# Designing a minibinder for an NADPH-dependent FMN reductase

The starting design is a 68-residue minibinder whose first strand pairs with a strand of its target, an NADPH-dependent FMN reductase from Lactobacillales.

Target: MKTVVISGSNVGTKSRVAADEYIRQAKIYRPDADMELIDLAEKDMVFSDGRNYFEYPGDTAQVLKTIMAADVLVFTMPTFQASYPATVKNLFDLLPVNAFRDKVVGVINTAGSPRHYLMVETQLMPILNYNEGHCRQQVRLY

Starting binder: MIKYLFVADFDLESGDFQFDIYRFKDGKMERLLSYRSKNGDEKSFREVVLLPEEVSDEKIEELIERFR

The predicted pose of the binder on its target:
Amino acid sequence: MKTVVISGSNVGTKSRVAADEYIRQAKIYRPDADMELIDLAEKDMVFSDGRNYFEYPGDTAQVLKTIMAADVLVFTMPTFQASYPATVKNLFDLLPVNAFRDKVVGVINTAGSPRHYLMVETQLMPILNYNEGHCRQQVRLY
Amino acid sequence: MIKYLFVADFDLESGDFQFDIYRFKDGKMERLLSYRSKNGDEKSFREVVLLPEEVSDEKIEELIERFR
């Protein structure tokens, strides 16, 4: 079982500090936990152009393959007015529609926002739940 | 479909945090926990960290009970 922690901001240090702390705390419980850190500020990611995720050059394909192989994904990011950073949106655009299937997803926001509930329902759920639409008709509106 | 989503917000200056857990089951999303800290709470960032190897319905229910 593999955990991938993704520091999702190119600006400032709080996203990376939160990612490092999550890994540190997890390793206290499980020193042998299979964990990998991806700091998007250190990666040369291209914009999506519709090709298959494994066909992108360099860092882009490597990051996407690592995410696809993970069982747990943890994103750390600053608050951007009840939304996620553009670097994270691009990552979602690069991934195939089934990227989050059967995974556990965590989001850690480093600058407390009374509106993270709105971010979850209006911004994250459409993307995460998109993979759900290939299984069966939903019985509840969001 | 993802199985669980957890969302944590930390205000590093005040020490306040908020922690929500969502479950996705049978094409539905359900919010299982919504917790907001108060000044003086003993809860910490460590208590909201979920180890992926231990994530199960039973462990999630135990976590929810600690935050009630």

Backbone hydrogen bonds join binder residues 3 to 10 to target residues 103 to 109. One side of the binder's sheet faces the target's His116 and Met125, while its first helix lies against the target helix bearing Tyr22 and Gln25.

Every structure and outcome here is a computational prediction, not a measurement. Each candidate adds binder mutations to the best design so far, called the parent.

## Candidate 1: A8D and L51M

The binder's Ala8 makes backbone hydrogen bonds to the target's Val107 and Asn109, while Leu51 has no steady contact. What happens with aspartate and methionine in their places?

Result: The pair is predicted to destabilize the complex, and the parent stays. No reliable pose emerges. A charge within the paired strand may be hard to accommodate, though either mutation could be responsible.

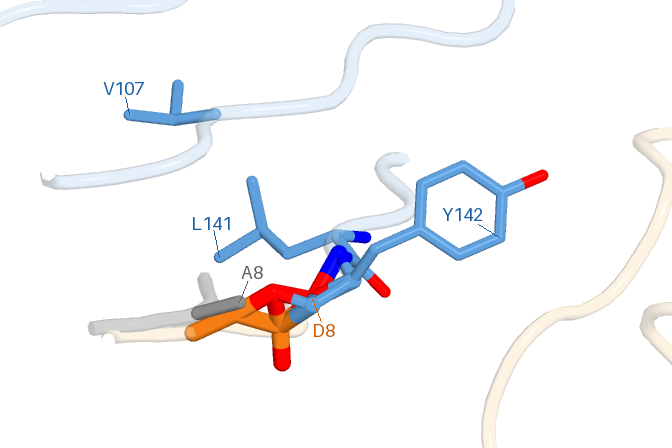
A8D near target Val107, Leu141 and Tyr142, with the old side chain gray, the new one orange and target residues blue. In every panel, a dashed line is a polar contact in that particular model; the text follows the consensus of the predictions, so the two can differ.

## Candidate 2: R46E and E53L

In the binder's helix, Arg46 rests on target Gln25, and Glu53 only grazes target Met1 and Ala33. What comes of reversing one charge and removing the other?

Result: Predicted stability is about the same, so neither is kept. Glu46 hardly reaches Gln25, while Leu53 packs on target Thr3 and Ala26. Gains and losses may cancel.

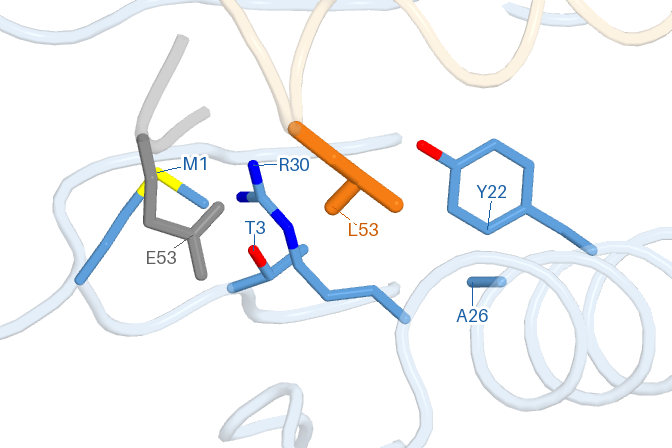
E53L near target Thr3, Ala26 and Arg30, with the old binder overlaid on the new pose.

## Candidate 3: D20R and P52T

Asp20, in the binder's second strand, just brushes target His116, and helical Pro52 touches target Val72. How do arginine and threonine compare?

Result: These mutations are predicted to stabilize the complex and define the new parent. Arg20 forms a salt bridge with target Glu121 and packs on Tyr117 and Leu118. Thr52 hydrogen-bonds to target Tyr22. Complementary charge and a new polar partner could both contribute.

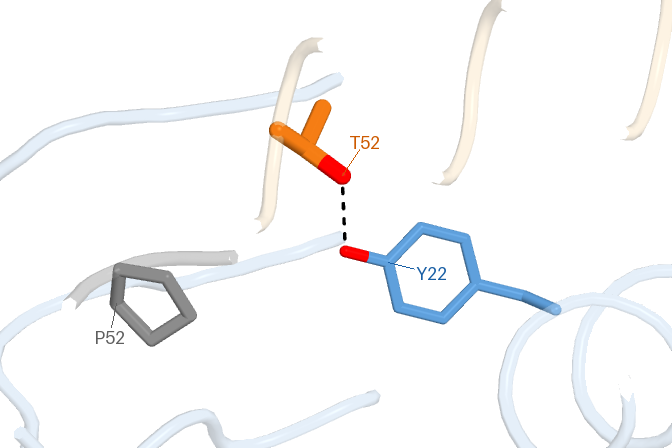
P52T beside target Tyr22, with the old binder overlaid on the new pose.

## Candidate 4: K3Y and A8L

The binder's Lys3 lies against target Asp102 and bonds to the backbone of Lys103. Ala8, in the paired strand, touches target Ile108. What do bulkier side chains do here?

Result: Strong destabilization is predicted, with no dependable pose, and both are dropped. Leucine may crowd the strand pairing, and tyrosine removes a positive charge beside an acid.

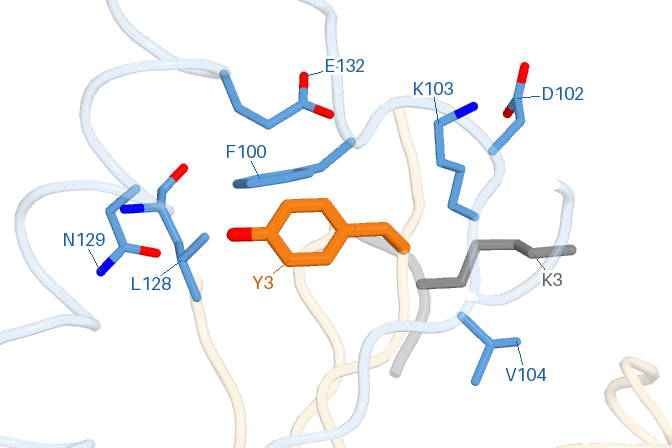
K3Y among target Phe100, Asp102, Lys103 and Glu132.

## Candidate 5: D9S and L12D

The binder's Asp9 hydrogen-bonds to target Asn109, and its loop residue Leu12 packs on target Lys14 and Thr110. What follows from serine at 9 and aspartate at 12?

Result: The complex is predicted to be about as stable as before, and the parent stands. Ser9 touches target Tyr117, and Asp12 forms a salt bridge with Lys14, perhaps just repaying the lost hydrogen bond and packing.

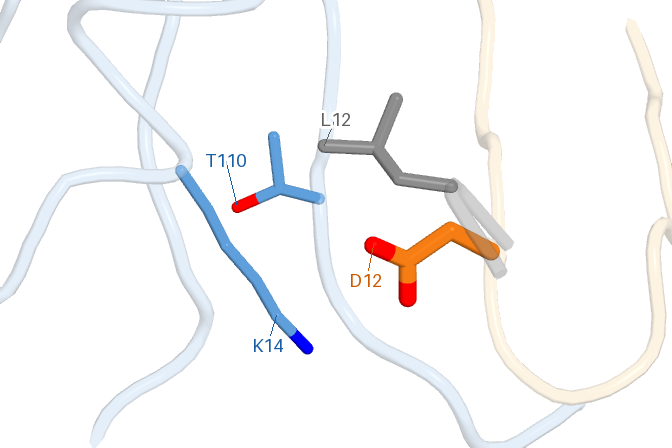
L12D beside target Lys14 and Thr110.

## Candidate 6: K3N and Q18I

The binder's Lys3 contacts target Asp102 and Lys103, while Gln18, in the second strand, rests on target Tyr117. How do asparagine and isoleucine fare?

Result: Together they are predicted to destabilize the complex and are set aside. Ile18 still meets Tyr117, but Asn3 scarcely reaches either partner. Loosening this end of the strand pairing is the likelier cause.

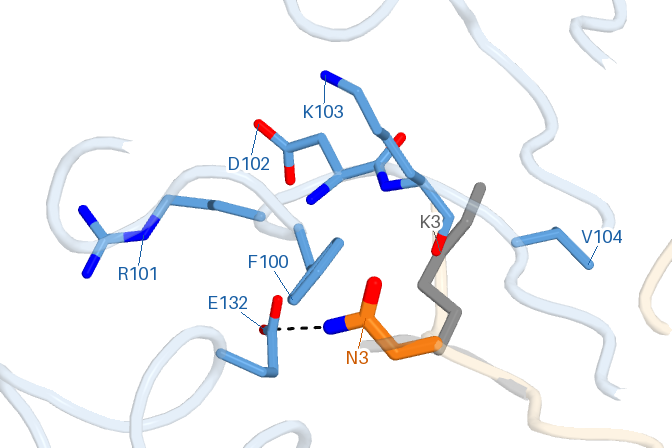
K3N near target Asp102, Lys103 and Val104.

## Candidate 7: F10I and Q18L

The binder's Phe10 packs on target Ile108 and makes backbone bonds to Asn109 and Gly112. Gln18 lies on target Tyr117. What if both become aliphatic?

Result: The prediction is a more stable complex, and this becomes the parent. Ile10 retains Ile108 and Asn109 but not Gly112, and Leu18 stays on Tyr117. The contacts explain little, though isoleucine favors strands and leucine may suit an aromatic neighbor.

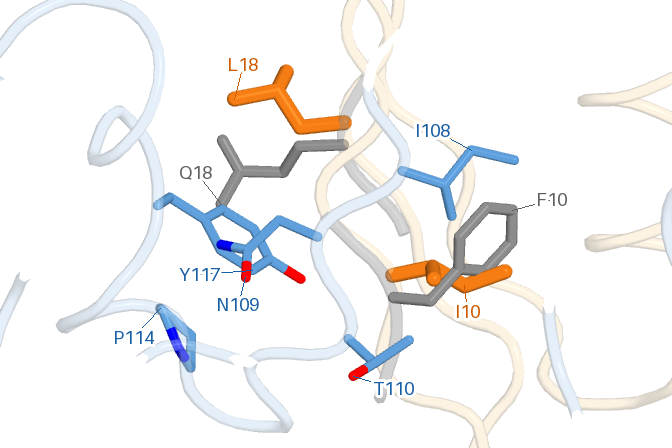
F10I and Q18L near target Ile108, Asn109 and Tyr117.

## Candidate 8: V49P and T52S

In the binder's helix, Val49 sits on target Tyr22, Gln25 and Ala26, and Thr52 hydrogen-bonds to that tyrosine. What is the effect of proline and serine?

Result: They are predicted to destabilize the complex and are not retained. Pro49 has no lasting contact, and Ser52 leaves Tyr22, only skimming target Arg30. Proline lacks a backbone NH and may distort the helix.

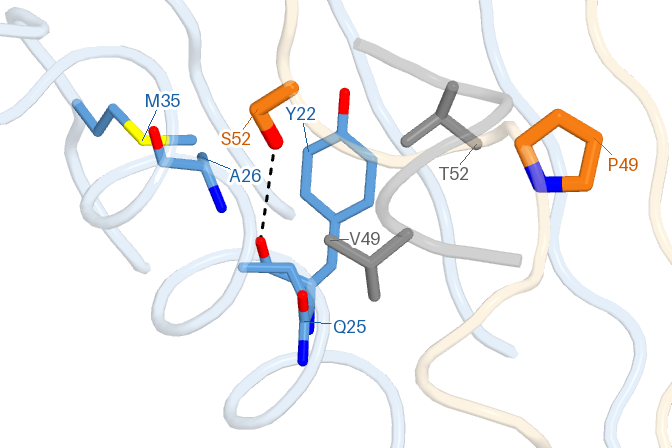
V49P and T52S near target Tyr22, Gln25 and Ala26, with the old binder overlaid on the new pose.

## Candidate 9: K3Y and R20K

The binder's Lys3 adjoins target Asp102, and Arg20 forms a salt bridge with target Glu121. How does the complex respond to tyrosine at 3 and lysine at 20?

Result: A large loss of stability is predicted, so the parent remains. Lys20 preserves the salt bridge, but Tyr3 shifts to target Glu132, and the binder's Met1 and Ile2 lose contacts. Suspicion falls on K3Y, shared with candidate 4, although it is never tested alone.

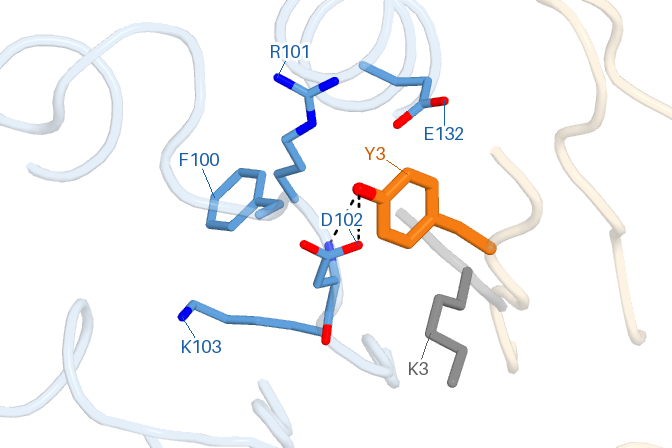
K3Y near target Asp102, Lys103 and Glu132.

## Candidate 10: D9Y and R46A

The binder's Asp9 bonds to target Asn109 and the Leu118 backbone, touches Tyr117 and sits near the like-charged Glu121. Arg46 hydrogen-bonds to target Gln25. What do tyrosine and alanine change?

Result: Predicted stability barely moves, and the parent is unchanged. Tyr9 spreads along target residues 116 to 121 and hydrogen-bonds to Glu121, while Ala46 only packs on Gln25. Losses there and at the binder's N-terminus may offset the wider contact.

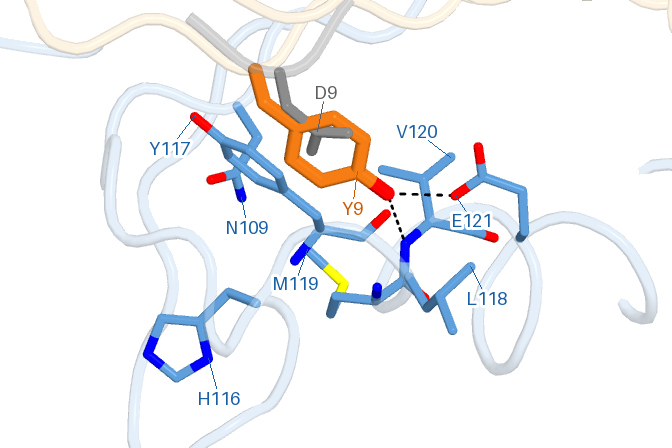
D9Y among target Asn109, His116, Tyr117, Val120 and Glu121.

## Candidate 11: L12E and F24Y

The binder's Leu12 covers target Lys14, Val17 and Thr110, while Phe24 grazes target Asn129. What happens when both become more polar?

Result: This candidate is predicted to destabilize the complex and is discarded. Glu12 forms a salt bridge with Lys14 but loses Val17, and Tyr24 makes only glancing contacts. As in candidate 5, the new charge pair may do little to outweigh lost packing.

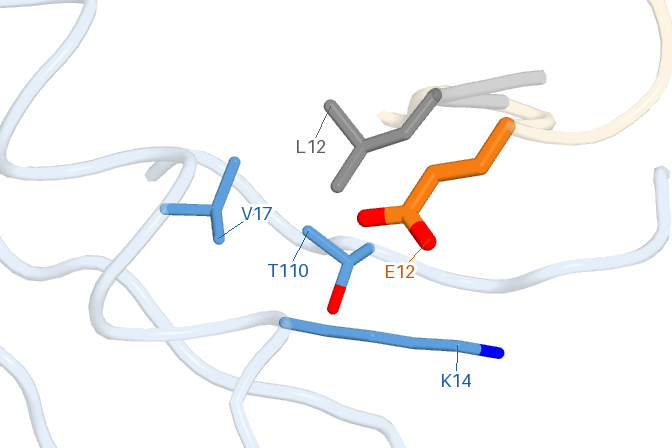
L12E near target Lys14, Val17 and Thr110.

## Candidate 12: V7I and R46K

Val7, in the binder's paired strand, touches target Val120, and Arg46 hydrogen-bonds to target Gln25. What do these conservative mutations bring?

Result: They are predicted to stabilize the complex, and both pass into the parent. Ile7 reaches target Val107 and Glu121, while Lys46 packs on Gln25 without the hydrogen bond. Isoleucine's extra carbon may fill space better, but its share cannot be separated from lysine's.

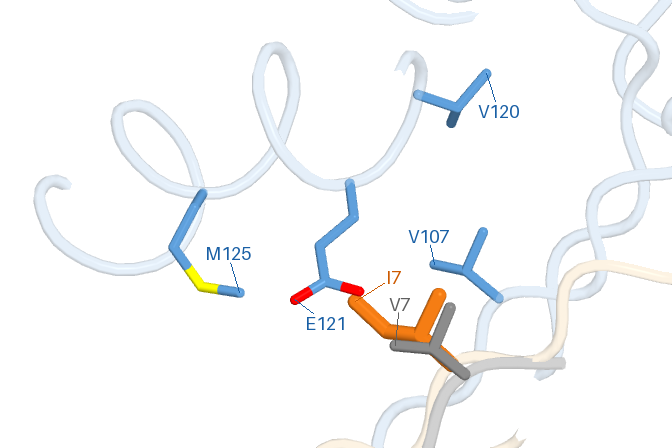
V7I among target Val107, Val120, Glu121 and Met125.

## Candidate 13: V48F and E53Q

The binder's Val48 has no consistent target contact. Glu53 now lies on target Tyr29 and forms a salt bridge with Arg30. How do phenylalanine and glutamine perform?

Result: A less stable complex is predicted, and neither carries forward. Phe48 reaches target Tyr22 and residues 106 to 108, and Gln53 trades the salt bridge for hydrogen bonds. The binder's Phe6 loses packing, suggesting that the new ring crowds it.

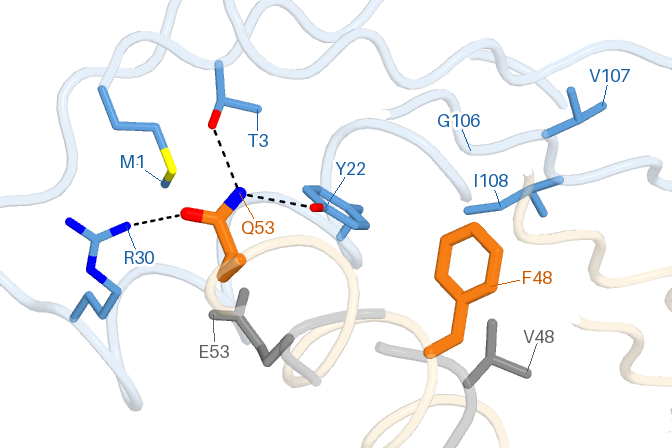
V48F and E53Q near target Tyr22, Arg30, Gly106 and Ile108.

## Candidate 14: L50E and E53Q

The binder's Leu50 and Glu53 both touch target Tyr29, and Glu53 pairs with Arg30. What if the acid moves to 50, leaving glutamine at 53?

Result: The pair is predicted to destabilize the complex markedly and is dropped. Glu50 still meets Tyr29, and Gln53 hydrogen-bonds to target Thr3 and Tyr22. Losing the salt bridge and a hydrophobic partner for Tyr29 may compound the cost.

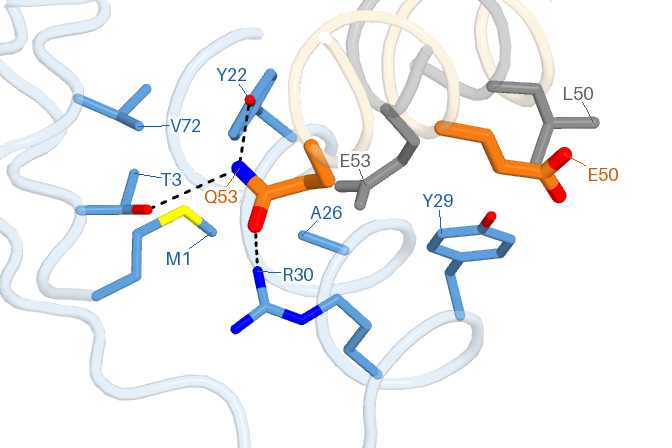
L50E and E53Q near target Thr3, Tyr22, Tyr29 and Arg30.

## Candidate 15: D9N and M29K

The binder's Asp9 bonds to target Asn109 and the Leu118 backbone, close to Glu121. Met29, in the third strand, rests on target Met125. What do asparagine and lysine do?

Result: Predicted stability falls, and the parent holds. Asn9 avoids the like charge but loses the Leu118 bond, and Lys29 puts a charge beside nonpolar Met125. Either could matter.

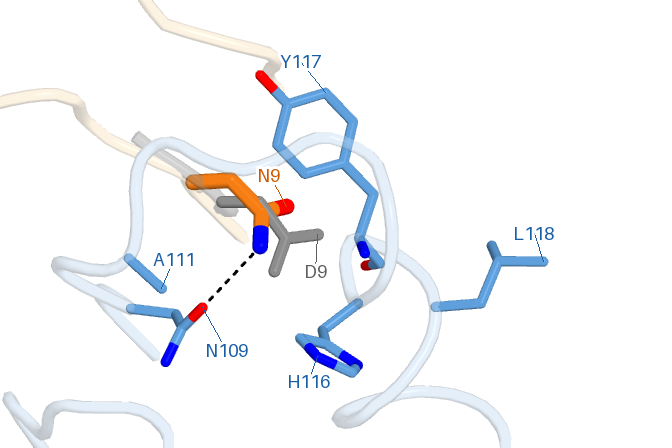
D9N near target Asn109, Tyr117 and Leu118.

## Candidate 16: M1L and E53A

The binder's Met1 packs on target Glu132 and makes a backbone bond to Asp102, while Glu53 pairs with target Arg30. How do leucine and alanine compare?

Result: These are predicted to destabilize the complex and are left behind. Leu1 keeps only the backbone bond, and Ala53 only the packing on target Tyr29. A third setback involving the Arg30 salt bridge hints that it matters in this parent.

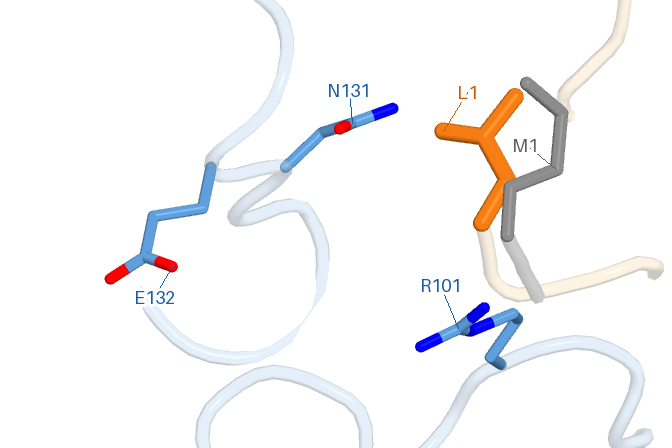
M1L near target Arg101, Asn131 and Glu132.

## Candidate 17: I2M and D9N

The binder's Ile2 nestles against target Phe100, Val105, Leu128 and Glu132, and Asp9 bonds to target Asn109 and Leu118. What results from methionine and asparagine?

Result: Destabilization is predicted, so the parent stays. Met2 loses Phe100, and Asn9 again loses Leu118. Isoleucine's branched shape may fit this hydrophobic patch better, but D9N could also account for the result.

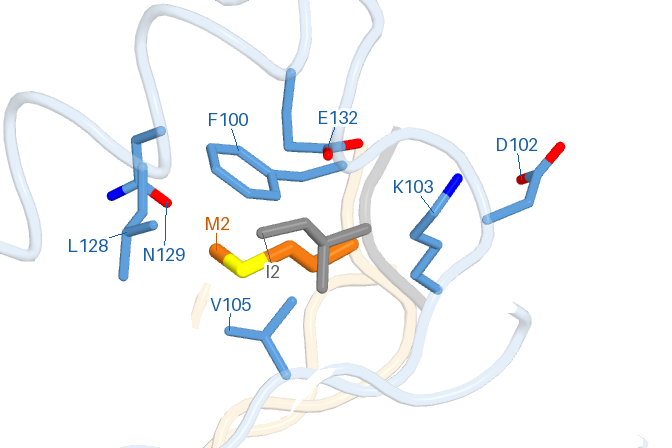
I2M among target Phe100, Val105, Leu128 and Glu132.

## Candidate 18: D9E and D11P

The binder's Asp9 bonds to target Asn109 and Leu118, while Asp11, at the strand's end, skims target residues 111 to 113 and Tyr117. What about glutamate and proline?

Result: The complex is predicted to be much less stable, and both are rejected. Glu9 bonds to the target's Tyr117 backbone instead, and Pro11 only brushes Ala111. The binder's Tyr4 and Phe6 lose packing, so the longer acid or rigid proline may displace the strand.

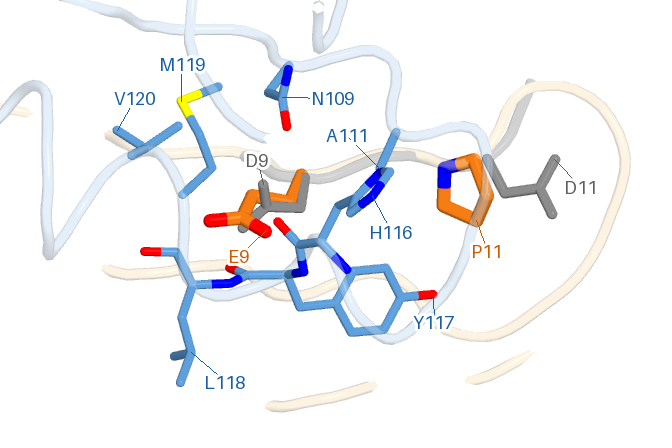
D9E and D11P near target Asn109, Ala111, Tyr117 and Leu118.

## The final design

The best design is candidate 12, carrying V7I, F10I, Q18L, D20R, R46K and P52T. It is predicted with confidence to form the interface, and to give a far more stable complex than the starting binder.

Final binder: MIKYLFIADIDLESGDFLFRIYRFKDGKMERLLSYRSKNGDEKSFKEVVLLTEEVSDEKIEELIERFR

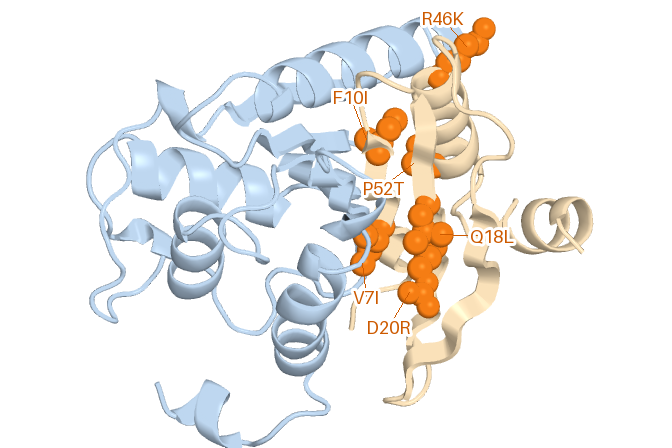
The final complex, with the target pale blue, the binder pale orange and mutated side chains as orange spheres.

## What this target wants

Because mutations come in pairs, preferences at single positions are inferences. The predictions favor an intact strand pairing with target residues 103 to 109, supported by hydrophobic binder residues Ile2, Leu5, Phe6, Ile7 and Ile10, small Ala8, and Lys3 beside target Asp102.

Across the binder's sheet, they favor Leu18 on target Tyr117, Arg20 opposite Glu121 and nonpolar Met29 on Met125. In its helix, they favor Val49 and Thr52 against target Tyr22, Leu50 on Tyr29 and Glu53 facing Arg30. Binder position 46 appears permissive, while position 9 accepts serine or tyrosine in the pairs tried but fares worse with asparagine or glutamate.

The predictions discourage replacing the binder's Lys3, adding bulk or charge at 8, placing proline at 11 or 49, and breaking the salt bridge with target Arg30. Extra contacts do not ensure a predicted gain, particularly when the paired strand loses packing in exchange.